Scientist: The target is Tae4, a type VI secretion system amidase effector from Pseudomonadota, and the binder is a nanobody.

Target sequence: MKPSFFTLKKKHYSSVQIDGDVLYSEVGYNYEALQQQNAGYVNTCATRMSLALIKSGVSFNGRLTIKSGDWKGKKIETGAKLLADQLSRADVFGRPVIWCDSEKFKTDTSNKRGVVFFWKITGYGGGHIDLIEPSTTGAICHSHCYFSCKEIWFWELN

Starting nanobody: QVQLQESGGGLVQAGGSLRLSCAASGITIINHQLAWYRQTPGKQRERIAIISYIGETGYVDSVKGRFTISRDDAKNTMYLQMNSLIPEDTAVYYCNLIDRSVRPPEEFWGRGTQVTVSS

Structure prediction before any mutation:
């Protein structure tokens, strides 16, 4: 059920490499039009992860139907917490390991890679879902890590 | 005490440019969602630009391509660069910061700065 880390990363669009308008155009939407309907659409991390998961054969529920392309009809979850809740289901990824201390998280996962969810980020207050892996300078996220948060959820991938 | 202070407003000829600044004190802007709103008399306050916790931006159609929101976290300041101004841009401009790390979320507003675009 879980894809390999490498498979998922190849299909995941980093926010530093692929803009939100390119992301949404691929799935049949206009990014600005979505934002006019709901400003929360400016935040794209869950859409990026949803699309990568869909492209990797992972089944889950989502709120936004893909309108065009090879994945037409599949559903994206656009909310980061809601996507993390979907992944936590036993028939998807199963229970994450959860930390309330970012330094302990870094120590415990220093040689591991997978999906990470930062919940209740200081300032922002919402969540961010991303890929995380070790690097020569410590843990690095595909888009960005937010270690100043209330909880860190982690699903290890091979 | 959190305060947001706008500056850079004023009178400008149509086709001109202005840069608005919003300086924050009592709170860091790092990881906060920030926005610019504007209001003309008799109308509701309109959000015209937004910048997310990760730096993703959005604009309403009427300003897209002409206005640019940005942030300088080191100076604790947000900006709105306004180019190719037209008389319809005449409004009071407000900066906005939302702190969603507290429950309920706390919203902070500047006092506003007047922008007047003459024909």

Numbering each chain sequentially, how does the nanobody sit?

Colleague: All the structures and binding outcomes here are computed, and none is measured. In the binder's CDR2, Tyr53 lies against the target's Asn43, Tyr124, His128 and Tyr146 and hydrogen-bonds to His128. Beside it, Ile54 rests on His144 and Tyr146, Ile50 and Ser52 cover Val42, and Glu56 hydrogen-bonds to Thr44 and forms a salt bridge with Arg48.

The target loop from Ile121 to Gly125 meets the binder's Asn31 and His32 in CDR1, and Arg100 and Ser101 in CDR3. From the framework, Asp61 and Lys64 reach Gln36 and Glu32 on a target helix.

Scientist: The binder's Ile98, in CDR3, only grazes the target's Gly123. Would binding be better or worse after Ile98→Phe?

Colleague: Better, by prediction, so this becomes the working design. Phe98 has no lasting target contact, but the binder's His32 gains a hydrogen bond to the Gly123 backbone. The benefit may be indirect, with the larger ring helping to position the binder's own loops.

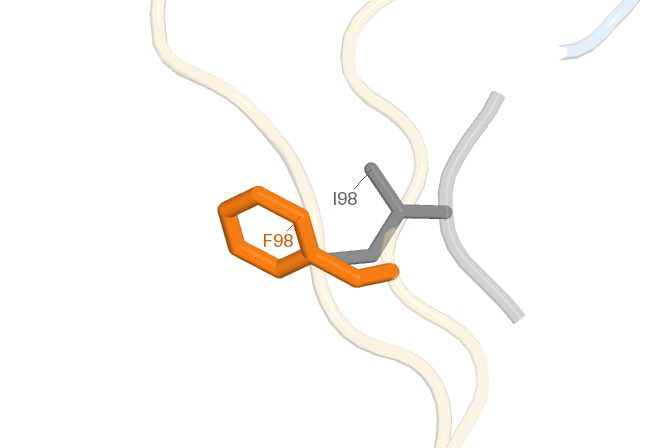
Ile98→Phe, with no target residue near enough to draw; close-ups show the old side chain in gray, the new in orange and target residues in blue. The close-ups each come from a single predicted structure, whose polar contacts are dashed; the discussion ignores those that don't recur across predictions.

Scientist: In CDR2, Ile54 rests on the target's His144 and Tyr146. What does Ile54→Pro do to affinity?

Colleague: Predicted affinity falls sharply, and the candidate has no reliable placement on the target. Proline probably covers those rings less well than a branched side chain, and its rigid backbone could distort the loop that carries Tyr53.

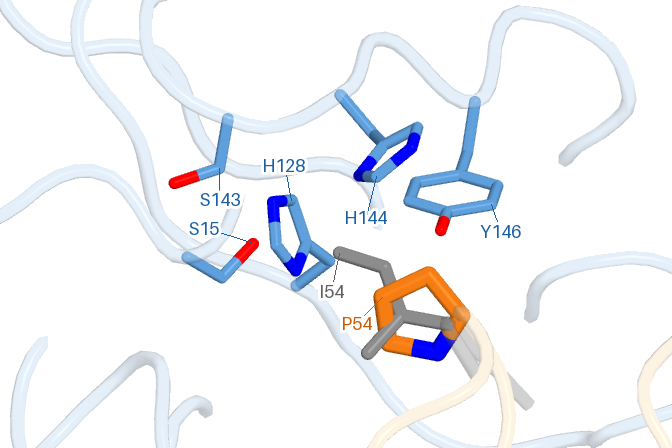
Ile54→Pro with the target's Ser15, His128, Ser143, His144 and Tyr146.

Scientist: The binder's Gly58, also in CDR2, just brushes the target's Glu32 and Gln35. Would Gly58→His hurt its grip?

Colleague: Yes, it is expected to weaken binding greatly, and no convincing bound arrangement emerges. Glycine has no side chain, so its slight contact may mean that the helix passes too close to leave room for one.

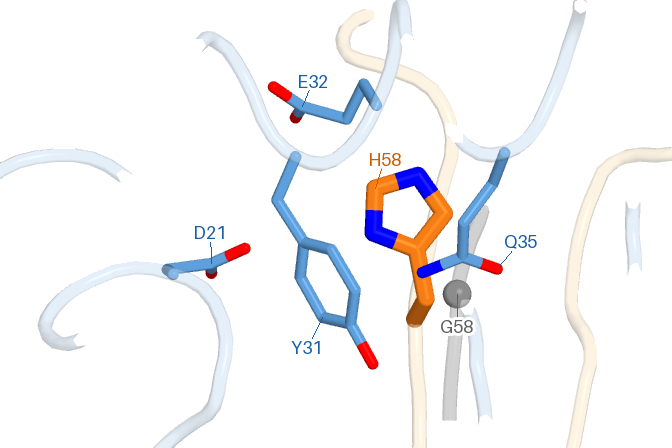
Gly58→His with the target's Asp21, Tyr31, Glu32 and Gln35.

Scientist: Does Gly58→Asp, a smaller side chain near the same Glu32 and Gln35, leave affinity intact?

Colleague: No, computed affinity drops steeply, again without a dependable pose. A negative charge near Glu32 could add repulsion, but histidine's similar result suggests that crowding, or the loss of glycine's backbone freedom, matters more.

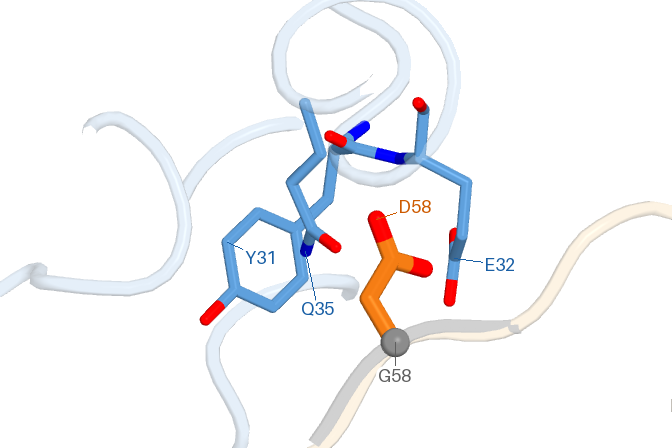
Gly58→Asp laid onto the earlier design's pose, with the target's Tyr31, Glu32 and Gln35.

Scientist: Next door, the binder's Tyr59 makes only glancing contact with the target's Glu32. Does Tyr59→Trp weaken binding?

Colleague: Yes, by a large predicted margin. Trp59 skims Glu32, Gln35 and Gln36 without settling against any of them. Those contacts don't explain the loss, though the bulkier ring might disturb the nanobody's own packing.

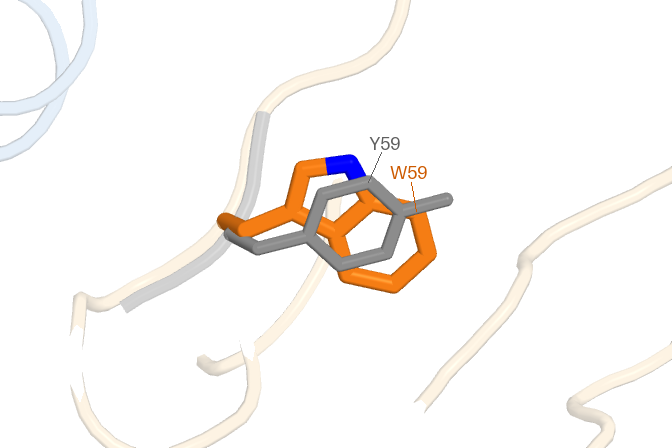
Tyr59→Trp, with no target residue close enough to appear.

Scientist: The binder's Tyr53 lies against Asn43, Tyr124, His128 and Tyr146 and hydrogen-bonds to His128. Is binding better or worse with Tyr53→Glu?

Colleague: Far worse, the prediction says, and the binder's position becomes uncertain. Glutamate can accept hydrogen bonds, but it lacks a ring to lay against the target's aromatic residues. Bringing a charge into that partly enclosed spot is probably costly too.

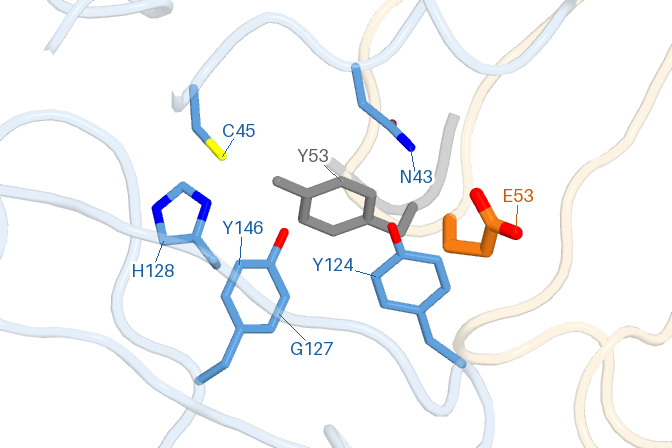
Tyr53→Glu with the target's Asn43, Cys45, Tyr124, Gly127, His128 and Tyr146.

Scientist: Tyr53→Phe keeps the ring that makes those contacts and removes the hydroxyl. What is the effect on affinity?

Colleague: A large predicted decrease, with no trustworthy model of the complex. A ring alone appears insufficient. Since only the hydroxyl is missing, the hydrogen bond to the target's His128 is likely an important anchor.

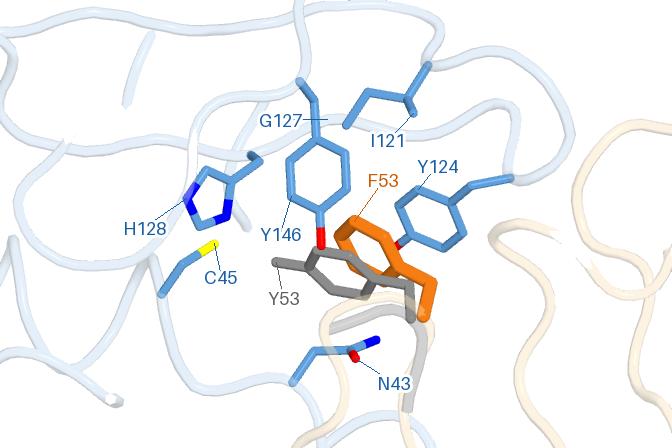
Tyr53→Phe with the target's Asn43, Cys45, Ile121, Tyr124, Gly127, His128 and Tyr146.

Scientist: In CDR1, Ile30 lightly touches the target's Thr122 and Gly123. Would Ile30→Gln loosen the binder's hold?

Colleague: No, predicted binding holds about steady, and the working design keeps isoleucine. Gln30 only grazes Gly123, while the binder's Asn31 stops resting on Tyr146. Position 30 seems peripheral enough to accept a polar side chain.

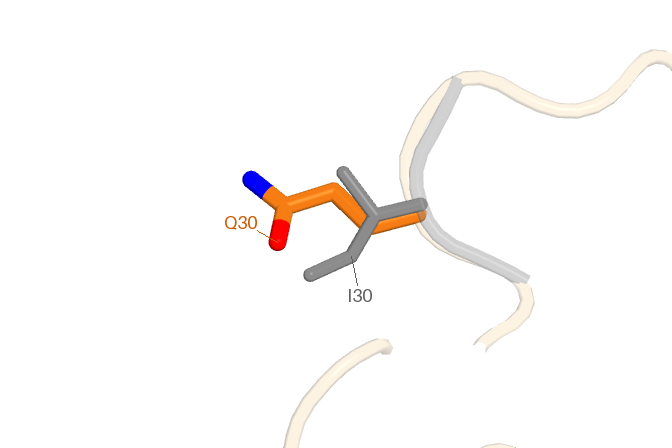
Ile30→Gln, with no target residue within drawing range.

Scientist: Does affinity survive Ile30→Phe, which puts a ring at that same light contact with Thr122 and Gly123?

Colleague: Yes, modelled affinity is essentially intact, and isoleucine again stays. Phe30 brushes the same residues, and the binder's Asn31 loses its packing against Ile121. Neither a polar nor an aromatic replacement helps, suggesting that the target offers this position little to hold.

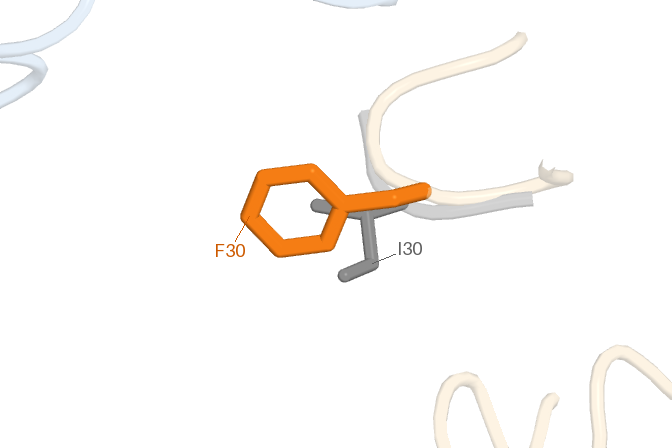
Ile30→Phe, with no target residue near enough to show.

Scientist: In the working design, Ser101 of CDR3 only skims the target's Gly123, Tyr124 and Gly125. Does Ser101→Asn weaken binding?

Colleague: No, it is predicted to strengthen it, and Asn101 joins Phe98 in the working design. The asparagine hydrogen-bonds to the backbone of Gly123. Glycine leaves a loop's backbone accessible, and an amide that reaches farther than serine's hydroxyl plausibly takes advantage of that.

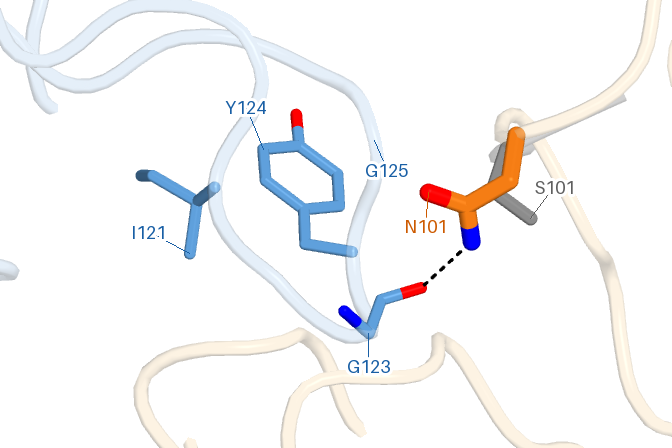
Ser101→Asn with the target's Ile121, Gly123, Tyr124 and Gly125.

Scientist: The binder's Gly58 now grazes Val42 as well as Glu32 and Gln35. Would Gly58→Arg bind better or worse?

Colleague: Much worse, by prediction, with no settled pose. Arginine could in principle pair with the target's Glu32, yet it fares like histidine and aspartate. With either charge disfavored, the likely common cause is tight space or a backbone shape that needs glycine.

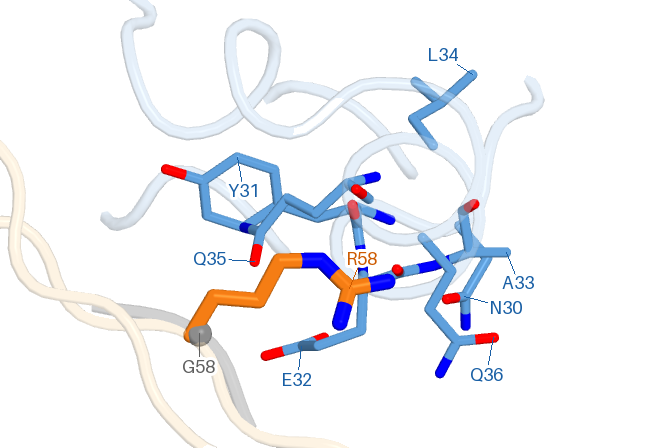
Gly58→Arg laid onto the earlier design's pose, with the target's Asn30, Tyr31, Glu32, Ala33, Leu34, Gln35 and Gln36.

Scientist: Tyr53 still sits among the target's Asn43, Tyr124, His128 and Tyr146, hydrogen-bonded to His128. How does Tyr53→Trp affect affinity?

Colleague: Expected affinity decreases greatly, and the candidate cannot be placed with confidence. Tryptophan has both a ring system and a hydrogen-bond donor, but it is wider and its donor points elsewhere. The site seems to need tyrosine's particular geometry.

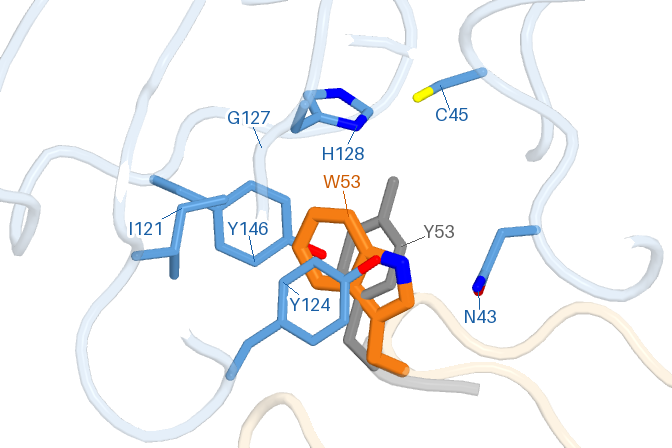
Tyr53→Trp with the target's Asn43, Cys45, Ile121, Tyr124, Gly127, His128 and Tyr146.

Scientist: In CDR1, Asn31 lies against the target's Ile121, Gly123 and Tyr124. It hydrogen-bonds to the Thr122 backbone, and its own backbone pairs with that of Tyr124. Would Asn31→Asp hurt the grip?

Colleague: Yes, the predicted grip is far weaker. Asp31 keeps the backbone pairing and rests on Tyr146, but the Thr122 bond and the earlier packing are gone. Aspartate has nearly the same shape, so the likely cause is trading an amide that can donate to a backbone carbonyl for a charged group that cannot.

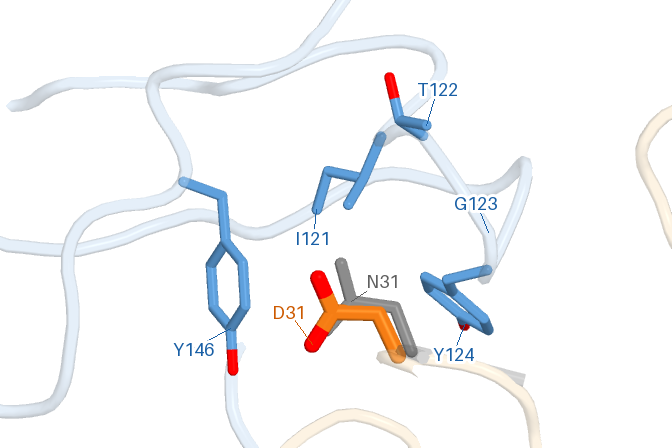
Asn31→Asp with the target's Ile121, Thr122, Gly123, Tyr124 and Tyr146.

Scientist: With Asn101 now present, Tyr53 has the same packing and His128 bond as before. Does Tyr53→Phe leave affinity intact in this setting?

Colleague: No, predicted affinity again drops heavily, and the pose is unresolved. The gain in CDR3 apparently cannot make up for the missing hydroxyl in CDR2.

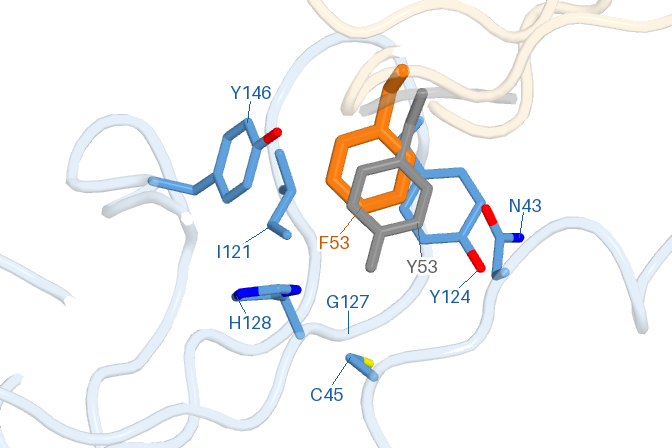
Tyr53→Phe in the Asn101 design, with the target's Asn43, Cys45, Ile121, Tyr124, Gly127, His128 and Tyr146.

Scientist: The binder's Gln33, in CDR1, makes faint contact with the target's Ala39, Val42 and Asn43. Does Gln33→Pro weaken binding?

Colleague: Yes, predicted binding is weaker. Pro33 settles against Tyr124, and the binder's Asn101 gains packing on Gly123, so the new contacts don't account for it. Proline removes a backbone NH and restricts the chain, which may strain CDR1 more than the added packing repays.

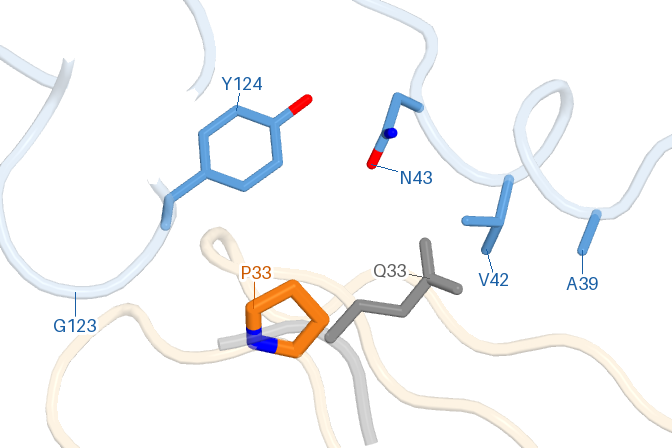
Gln33→Pro with the target's Ala39, Val42, Asn43, Gly123 and Tyr124.

Scientist: The binder's Asn101 hydrogen-bonds to the target's Gly123 backbone. Better or worse after Asn101→Gly?

Colleague: Worse, as modelled, so asparagine stays. Gly101 merely brushes Gly123, Tyr124 and Gly125, much as serine did. Both lack the hydrogen bond and both trail asparagine, which supports that bond as the source of its advantage.

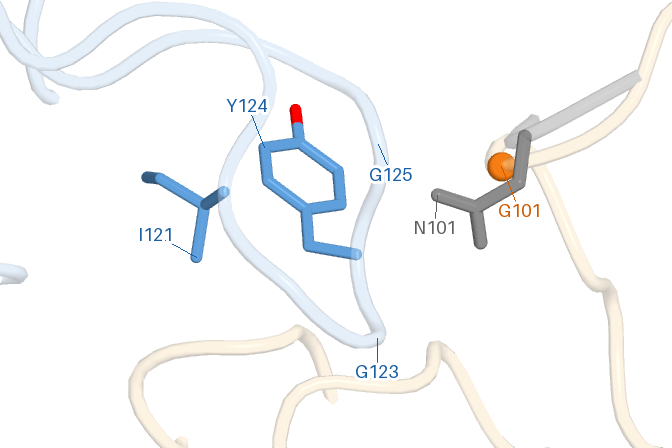
Asn101→Gly with the target's Ile121, Gly123, Tyr124 and Gly125.

Scientist: In CDR2, Ser52 sits against the target's Val42. What effect does Ser52→Asp have on affinity?

Colleague: Computed affinity decreases sharply, and no credible bound pose remains. A larger, charged group beside valine would probably lose water without finding a polar partner, and it could also displace the neighboring Tyr53.

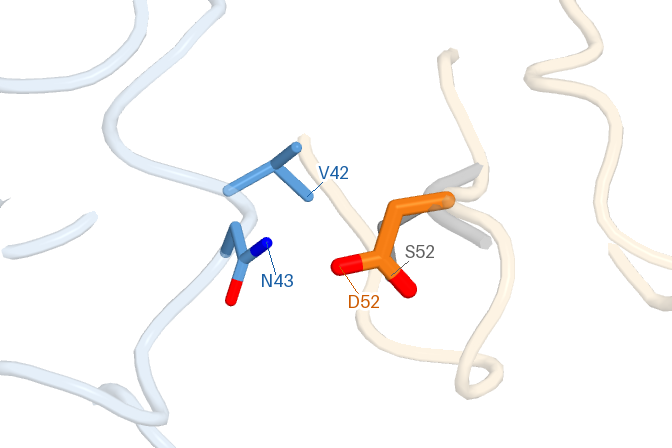
Ser52→Asp with the target's Val42 and Asn43.

Scientist: Which design comes out best overall?

Colleague: The one carrying Ile98→Phe/Ser101→Asn. It is predicted to bind far better than the start, although confidence in its interface is only moderate.

Its sequence is: QVQLQESGGGLVQAGGSLRLSCAASGITIINHQLAWYRQTPGKQRERIAIISYIGETGYVDSVKGRFTISRDDAKNTMYLQMNSLIPEDTAVYYCNLFDRNVRPPEEFWGRGTQVTVSS

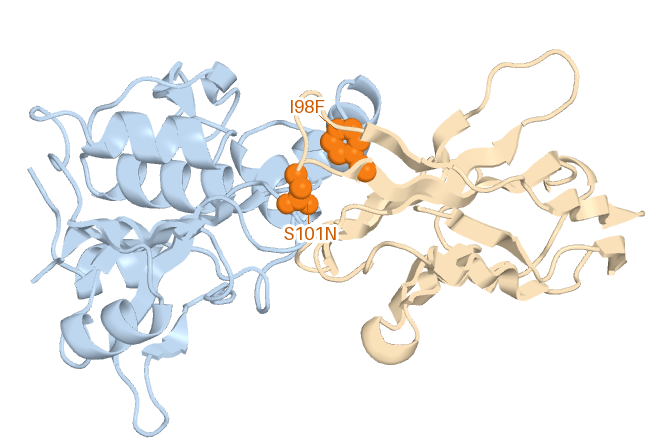
The whole final complex, with the target in pale blue, the binder in pale orange and the side chains that differ from the start as orange spheres.

Scientist: So what does this target want from a binder?

Colleague: The predictions favor a closely fitted CDR2. That means tyrosine at 53, with its ring among the target's aromatics and its hydroxyl at His128, isoleucine at 54 against His144 and Tyr146, and small, neutral serine at 52 against Val42. Glycine at 58 and tyrosine at 59 are best kept, despite their slight contacts.

They also favor neutral hydrogen-bonding groups along the backbone of the target's Ile121 to Gly125 loop, supplied by the binder's Asn31, His32 and Asn101. Phenylalanine at 98 seems to help indirectly, while position 30 tolerates both polar and aromatic replacements.

Other modelled contacts are untested by any change. The binder's Glu56 meets Thr44 and Arg48, Lys64 meets Glu32, Arg47 meets Gln35 and Ala39, Ile50 meets Ala39 and Val42, and Arg100 meets Tyr124 and Gly125.

The changes to avoid, on these predictions, are acidic residues at 31, 52 or 53, other aromatics at 53, proline at 33 or 54, an added side chain at 58 and tryptophan at 59.